The target is a MarR family transcriptional regulator from Burkholderiales.

Target sequence: MPPDDPLSAAPSATAQRELLYAMGQVHKQWRRIVDRLLSPLGLSQALWLPLLHLAHAPGAMRQKDLAQSLGLDSSSVVRLVDGLAAKGWITRVDDSDRRVKKIELTPEGQAQVQALRGLIEHERALVLHGLSADEIVQTHAVVQRLLARMQALDASPDTTDTDAAGAAPPGDTTPSGPA

Starting minibinder sequence: SNFKFTREKHIRLVLILLKVFKEYKFKSKEQQKEFVALFKEINDAFFERDKEKLKELIKELEEKFGESKELDDLVNE

Co-folded model of the target and the binder:
């Protein structure tokens, strides 16, 4: 849906057409800012994004939950986890159910996360500067409701025709993260 | 005195702390976790612009993990 075609010059109609596209552009620009910010640490997005997701988790995280959080398939998340493990930043954690694969940050991985958080927090504050506390809270709540609704639609509405409706775009794999 | 809490200075601080972590010969995983906890507190103090606490935490880190001229120089700018 093109962002420059307001149907009736009514602000609501324009916002409806452009909202999801604008959210995509915000996310894309934030990723670009963070990639540039973290280049002195030698961290690509393929590395820093999973580290932040693991740091946000309350404990060891199931590998399938990490894949879902990142919007990755199983083979892609395996390669990512192998790469992080090779750097010594994560380790596999035993579970009483051997079929459950869990991962957690090592102390070296946690040191990397502290470096990331120190830098990202400054940049997030700059990006959010000029928004009121109410605007930030309301935007966060609206985005969470949209996400929950899209996930519900993906899971249920066309149980007989899920392939057409359930093909969530893979590009929704890189939230700004819990940083 | 006129210590500035800039993004560039925070980048330098983070890089120095990572270097110290990588070069220090830790005796245990628990000692590594102690370093990481101090790292987190230093980040928090820097972000909160708490100069006095930042200096105290850096002194504590140096007492436990060895002095760093790079850290001393940065803090005394």
């Amino acid at each position: 849906m093109p962002p420059d075609d307001p149907l009736s010059a009514a602000p609501s109609a324009t916002a409806q057409r452009e909202l999801l596209y604008a959210m995509g552009q915000v996310h894309k620009q934030w990723r670009r800012i963070v990639d540039r910010l973290l280049s002195p640490l030698g961290l690509s997005q393929a590395l820093w994004l999973p580290l932040l997701h693991l740091a946000h988790a309350p404990g060891a995280m199931r590998q399938k939950d990490l894949a879902q959080s990142l919007g990755l398939d199983s083979s892609s998340v395996v390669r990512l986890v192998d790469g992080l493990a090779a750097k010594g930043w994560i380790t596999r954690v035993d579970d009483s159910d051997r079929r459950v694969k869990k991962i957690e940050l090592t102390p070296e991985g946690q040191a990397q996360v502290q470096a990331l958080r120190g830098l990202i927090e400054h940049e997030r504050a700059l990006v959010l500067h000029g928004l009121s506390a109410d605007e930030i809270v309301q935007t966060h709540a609206v985005v969470q409701r949209l996400l929950a609704r899209m996930q519900a639609l993906d899971a249920s509405p066309d149980t007989t025709d899920t392939d057409a409706a359930g093909a969530a775009p893979p590009g929704d794999t890189t939230p700004s993260g819990p940083a | 005195s006129n210590f500035k809490f800039t993004r560039e200075k925070h980048i330098r601080l983070v890089l120095i702390l990572l270097k110290v972590f990588k070069e220090y010969k830790f005796k245990s995983k628990e000692q590594q976790k102690e370093f990481v906890a101090l790292f987190k507190e230093i980040n928090d103090a820097f972000f909160e612009r708490d100069k006095e606490k930042l200096k105290e935490l850096i002194k504590e880190l140096e007492e436990k993990f060895g002095e760093s001229k790079e850290l001393d120089d940065l803090v005394n700018e």

All structures, and all judgments of whether a mutation helps, harms or leaves binding alone, are computed rather than measured.

The first design combines F21L in binder helix 1 with F39H in helix 2 and is predicted to weaken binding greatly. In the starting binder, F21 lies against target P107, E108 and A111, and F39 covers target A111, Q114 and A115. The mutant cannot be placed reliably on the target, so its contacts are unknown. Loss of hydrophobic surface is a plausible cause, but the two effects cannot be separated.

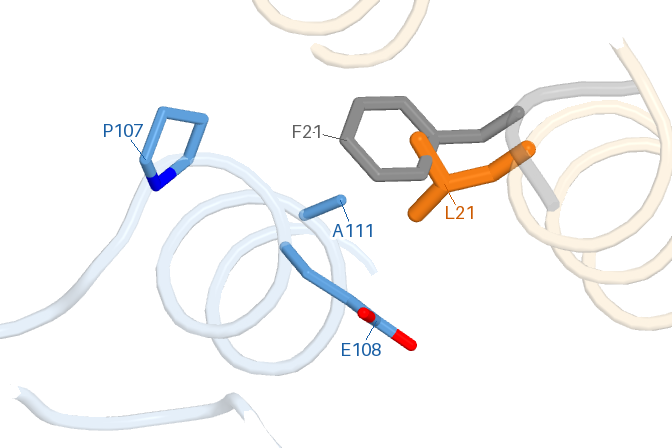
F21L is shown with the old side chain in gray, the new one in orange and target P107, E108 and A111 in blue. Only one of the repeated predictions is pictured each time, with dashes for its possible hydrogen bonds; the text counts only contacts that most of the models share.

H10M, in helix 1, leaves predicted binding about the same. The histidine touches target G118 and H122 and hydrogen-bonds to both, whereas methionine rests on target G118 and L119. Binder F5 gains a backbone hydrogen bond to target H122, and binder L15 reaches target P40. These gains may offset the lost bonds, and the mutation is not retained.

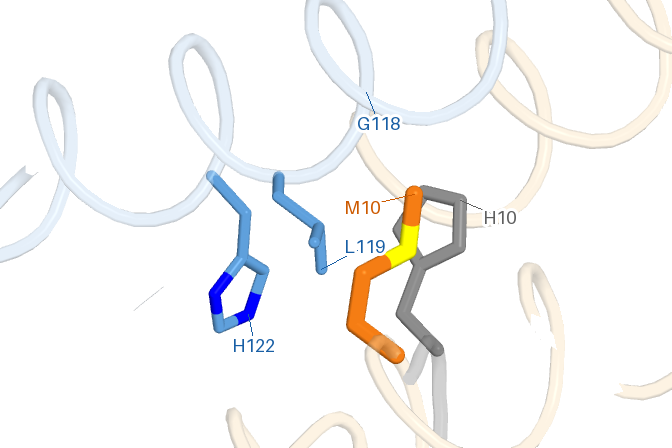
H10M is shown with target G118, L119 and H122.

K33L, in helix 2, is predicted to strengthen binding. The lysine only grazes target P107, while leucine settles against it, probably because a branched hydrocarbon suits the nonpolar proline ring better than a flexible, charged chain. This design becomes the parent sequence, on which further mutations are made.

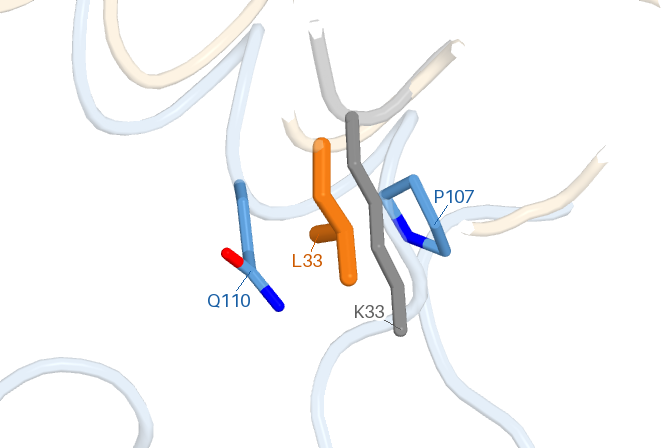
K33L is shown with target P107 and Q110.

Together, Q32E and K40L in helix 2 are predicted to diminish binding sharply. Binder position 32 still touches target P107, and position 40 still touches target Q114, so the contacts do not explain the loss. Both mutations make the binder more negative, which may be unfavorable near acidic target residues such as E108. Neither is kept.

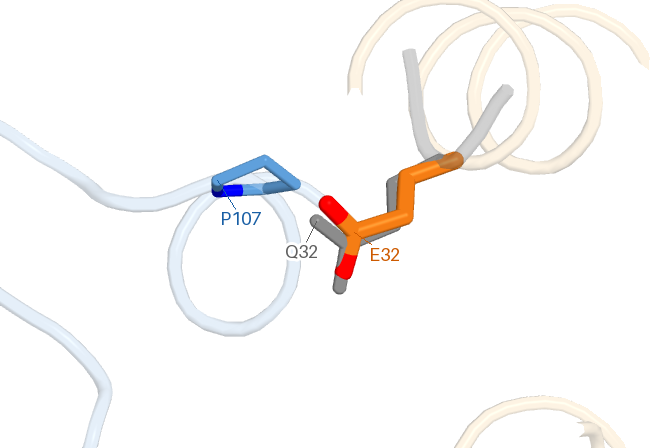
Q32E is shown with target P107.

V36Y, also in helix 2, is predicted to weaken binding and is discarded. Tyrosine keeps the valine's contacts with target Q110 and A111 and adds a hydrogen bond to the backbone of target P107. However, binder K29 and L33 lose target P107, and binder K40 loses target Q114, suggesting that the large ring holds its neighbors away from the surface.

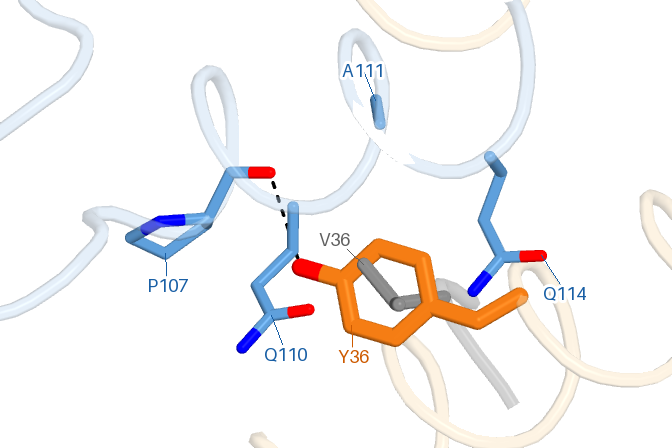
V36Y is shown with target P107, Q110, A111 and Q114.

Pairing R7Y in helix 1 with V36N is predicted to diminish binding, so the parent sequence stands. Binder position 7 stays against target H122 and gains target L37, but gives up its salt bridge to target E123. Binder N36 keeps the valine's contacts and hydrogen-bonds to the backbone of target P107. Either the lost charge pair or a poorer fit at position 36 could be responsible.

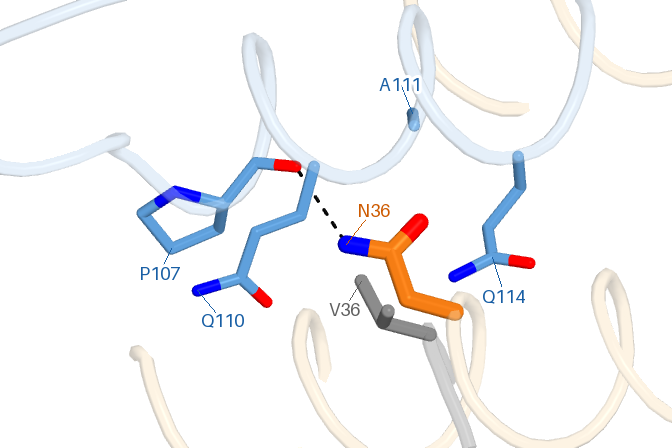
V36N is shown with target P107, Q110, A111 and Q114.

A design with L15E in helix 1 and K40Y in helix 2 is predicted to weaken binding and is not carried forward. Binder Y40 keeps target Q114 and adds target R117, which also forms a salt bridge with binder D44. Binder position 15 remains against target L41. Placing a carboxylate beside that leucine may outweigh the gains, although neither mutation is tested alone.

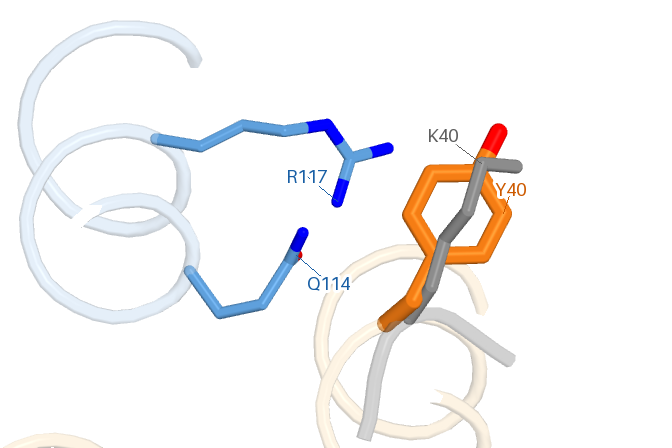
K40Y is shown with target Q114 and R117.

With H10Q, predicted binding is essentially unchanged. Glutamine gives up the histidine's packing and its hydrogen bond to target H122, instead bonding to the backbone of target G118 and touching target L119. The exchange appears roughly even, and the parent sequence keeps H10.

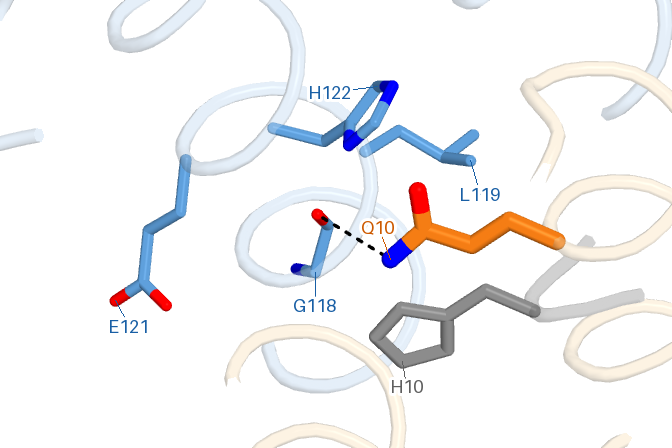
H10Q is shown with target G118, L119, E121 and H122.

F47Y, in helix 2, is predicted to preserve binding. Phenylalanine touches only target E121 in the parent sequence, while tyrosine also meets target H122 and A125. Broader aromatic contact seems to bring little here, and the mutation is not adopted.

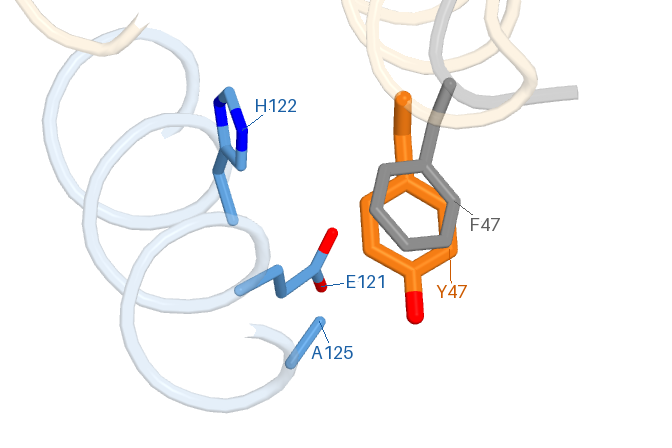
F47Y is shown with target E121, H122 and A125.

F39N, in helix 2, is predicted to weaken binding severely and is rejected. The phenyl ring spans target A111, Q114 and A115, but asparagine scarcely reaches the first two. Binder N43 also loses its hydrogen bond to the backbone of target Q114, though binder V36 gains target P107. The small target alanines probably leave a nonpolar hollow that a short amide cannot fill.

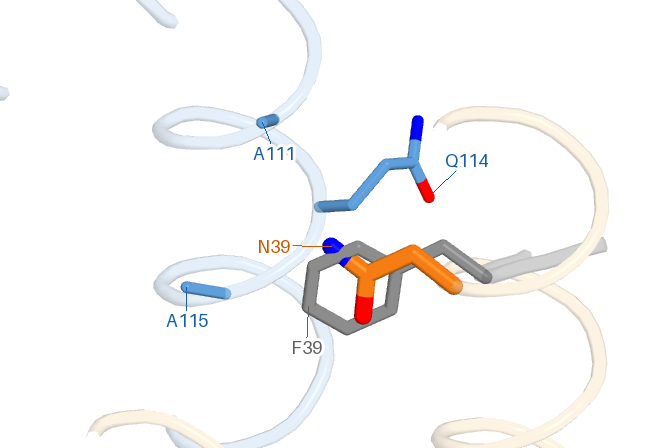
F39N is shown with target A111, Q114 and A115.

Combining Q32I and V36Y is predicted to diminish binding greatly, and neither is kept. Binder I32 touches target P107 as glutamine does. Binder Y36 again bonds to the target backbone, but its packing shifts from target A111 to P107. Binder K29, L33 and K40 lose their contacts, while binder L18 gains target L41. Because V36Y alone costs less, Q32I probably adds a penalty.

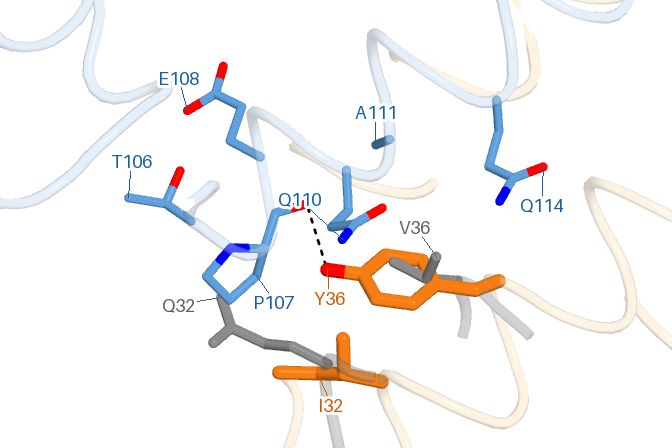
V36Y and Q32I are shown with target T106, P107, E108, Q110, A111 and Q114.

H10M, now made in the parent sequence carrying K33L, is predicted to boost binding. Methionine again trades the hydrogen bond to target H122 for packing against target G118 and L119, and this time binder L18 gains target L41. A more continuous hydrophobic patch may help, but the contacts do not clearly explain why the same mutation is neutral in the starting binder. H10M joins the parent sequence.

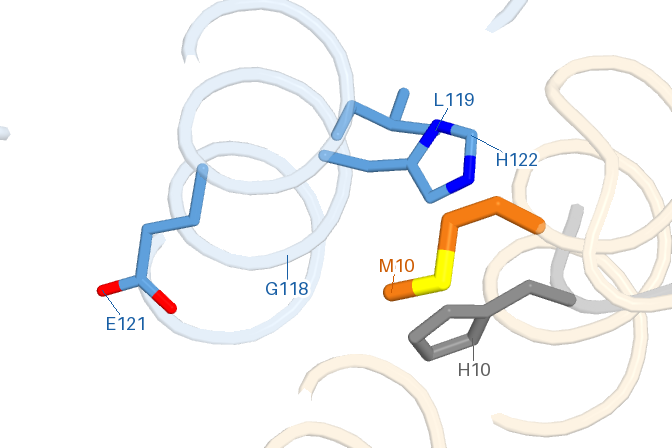
H10M is shown with target G118, L119, E121 and H122.

The helix 1 pair I11D and V14Q is predicted to weaken binding and is dropped. Binder D11 keeps target L119 but loses P40, while binder Q14 adds target G118 to the valine's contacts with A115 and L119. Binder M10 and L18 also separate from target L119 and L41, respectively. Polar side chains probably suit this leucine-rich surface poorly, though the share of each mutation is unknown.

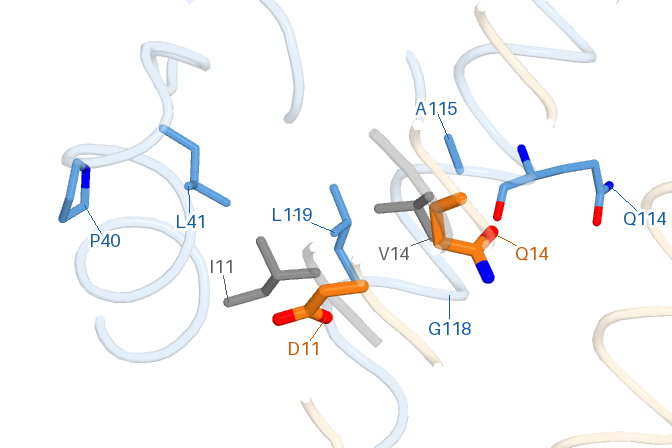
V14Q and I11D are shown with target P40, L41, Q114, A115, G118 and L119.

F47N in helix 2, with S68N in a loop, is predicted to strengthen binding. Binder N47 exchanges the ring's contact with target E121 for a hydrogen bond to the backbone of target G118 and packing against target H122. Binder position 68 has no consistent contact with the target before or after. The new bond is a plausible source of the gain, but the design does not isolate it. Both mutations enter the parent sequence.

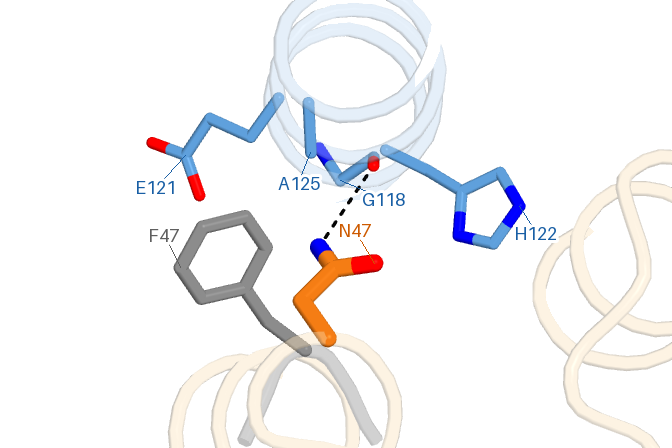
F47N is shown with target G118, E121, H122 and A125.

V14A, in helix 1, has little effect on predicted binding. Alanine keeps target A115 but no longer reaches L119, and binder L15 loses target P40. The position seems to tolerate a smaller nonpolar residue, but the parent sequence retains valine.

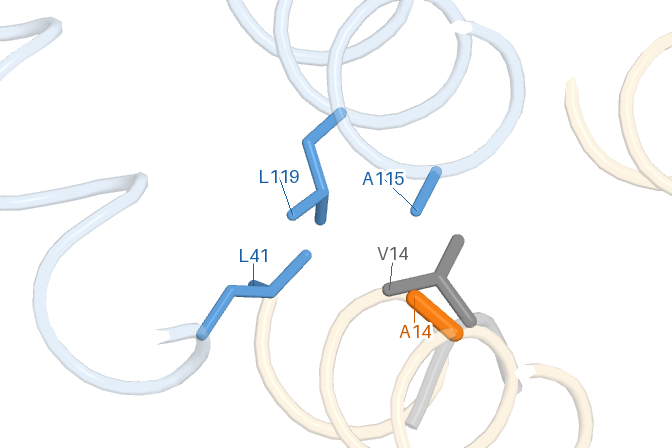
V14A is shown with target L41, A115 and L119.

I11M, in the same helix, is predicted to leave binding much as it is. Methionine keeps target P40 and L119 and extends to L37, while binder R7 loses target L37 and binder L15 loses target P40. Packing appears to be redistributed rather than increased, and isoleucine stays.

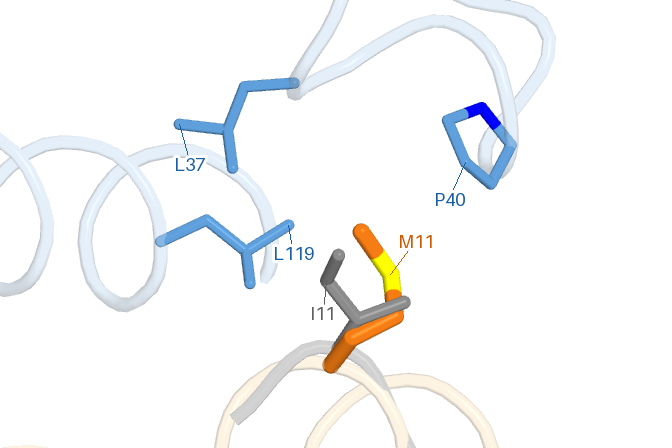
I11M is shown with target L37, P40 and L119.

K29M and N43Q, both in helix 2, are together predicted to diminish binding substantially. Binder M29 only brushes target P107, on which the lysine rests. Binder Q43 keeps the backbone hydrogen bond to target Q114 and adds another bond and packing there, but leaves target G118. Binder I11 loses target L119 as binder V14 gains target L41. The longer amide may shift the interface, although K29M could also contribute, and neither is kept.

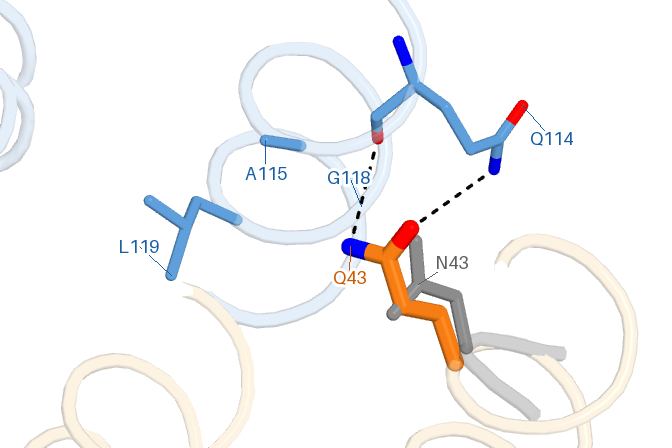
N43Q is shown with target Q114, A115, G118 and L119.

The best design carries H10M, K33L, F47N and S68N, which together are predicted to strengthen binding greatly over the starting minibinder.

Final sequence: SNFKFTREKMIRLVLILLKVFKEYKFKSKEQQLEFVALFKEINDAFNERDKEKLKELIKELEEKFGENKELDDLVNE

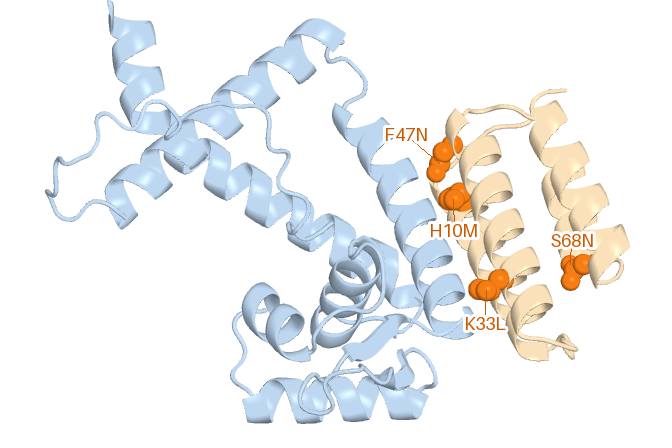
The final complex is shown with the target in pale blue, the binder in pale orange and the mutated side chains as orange spheres.

The predictions favor a largely hydrophobic face on two binder helices. In helix 1, binder M10, I11, V14, L15 and L18 cover the surface around target P40, L41, A115 and L119, with methionine tolerated at position 11 and alanine at 14. In helix 2, the clearest preferences are a large nonpolar side chain, F39, over target A111 and A115, and leucine at position 33 against target P107. Compact valine is favored over tyrosine at position 36.

Evidence from paired mutations, which is less certain, favors keeping binder F21 and Q32 beside target P107, binder R7 opposite target E123, and the short amides of binder N43 and N47 bonded to the target backbone. The predictions disfavor acidic residues on the hydrophobic face, a small polar residue at binder position 39, and extra hydrogen bonds that come at the expense of neighboring packing.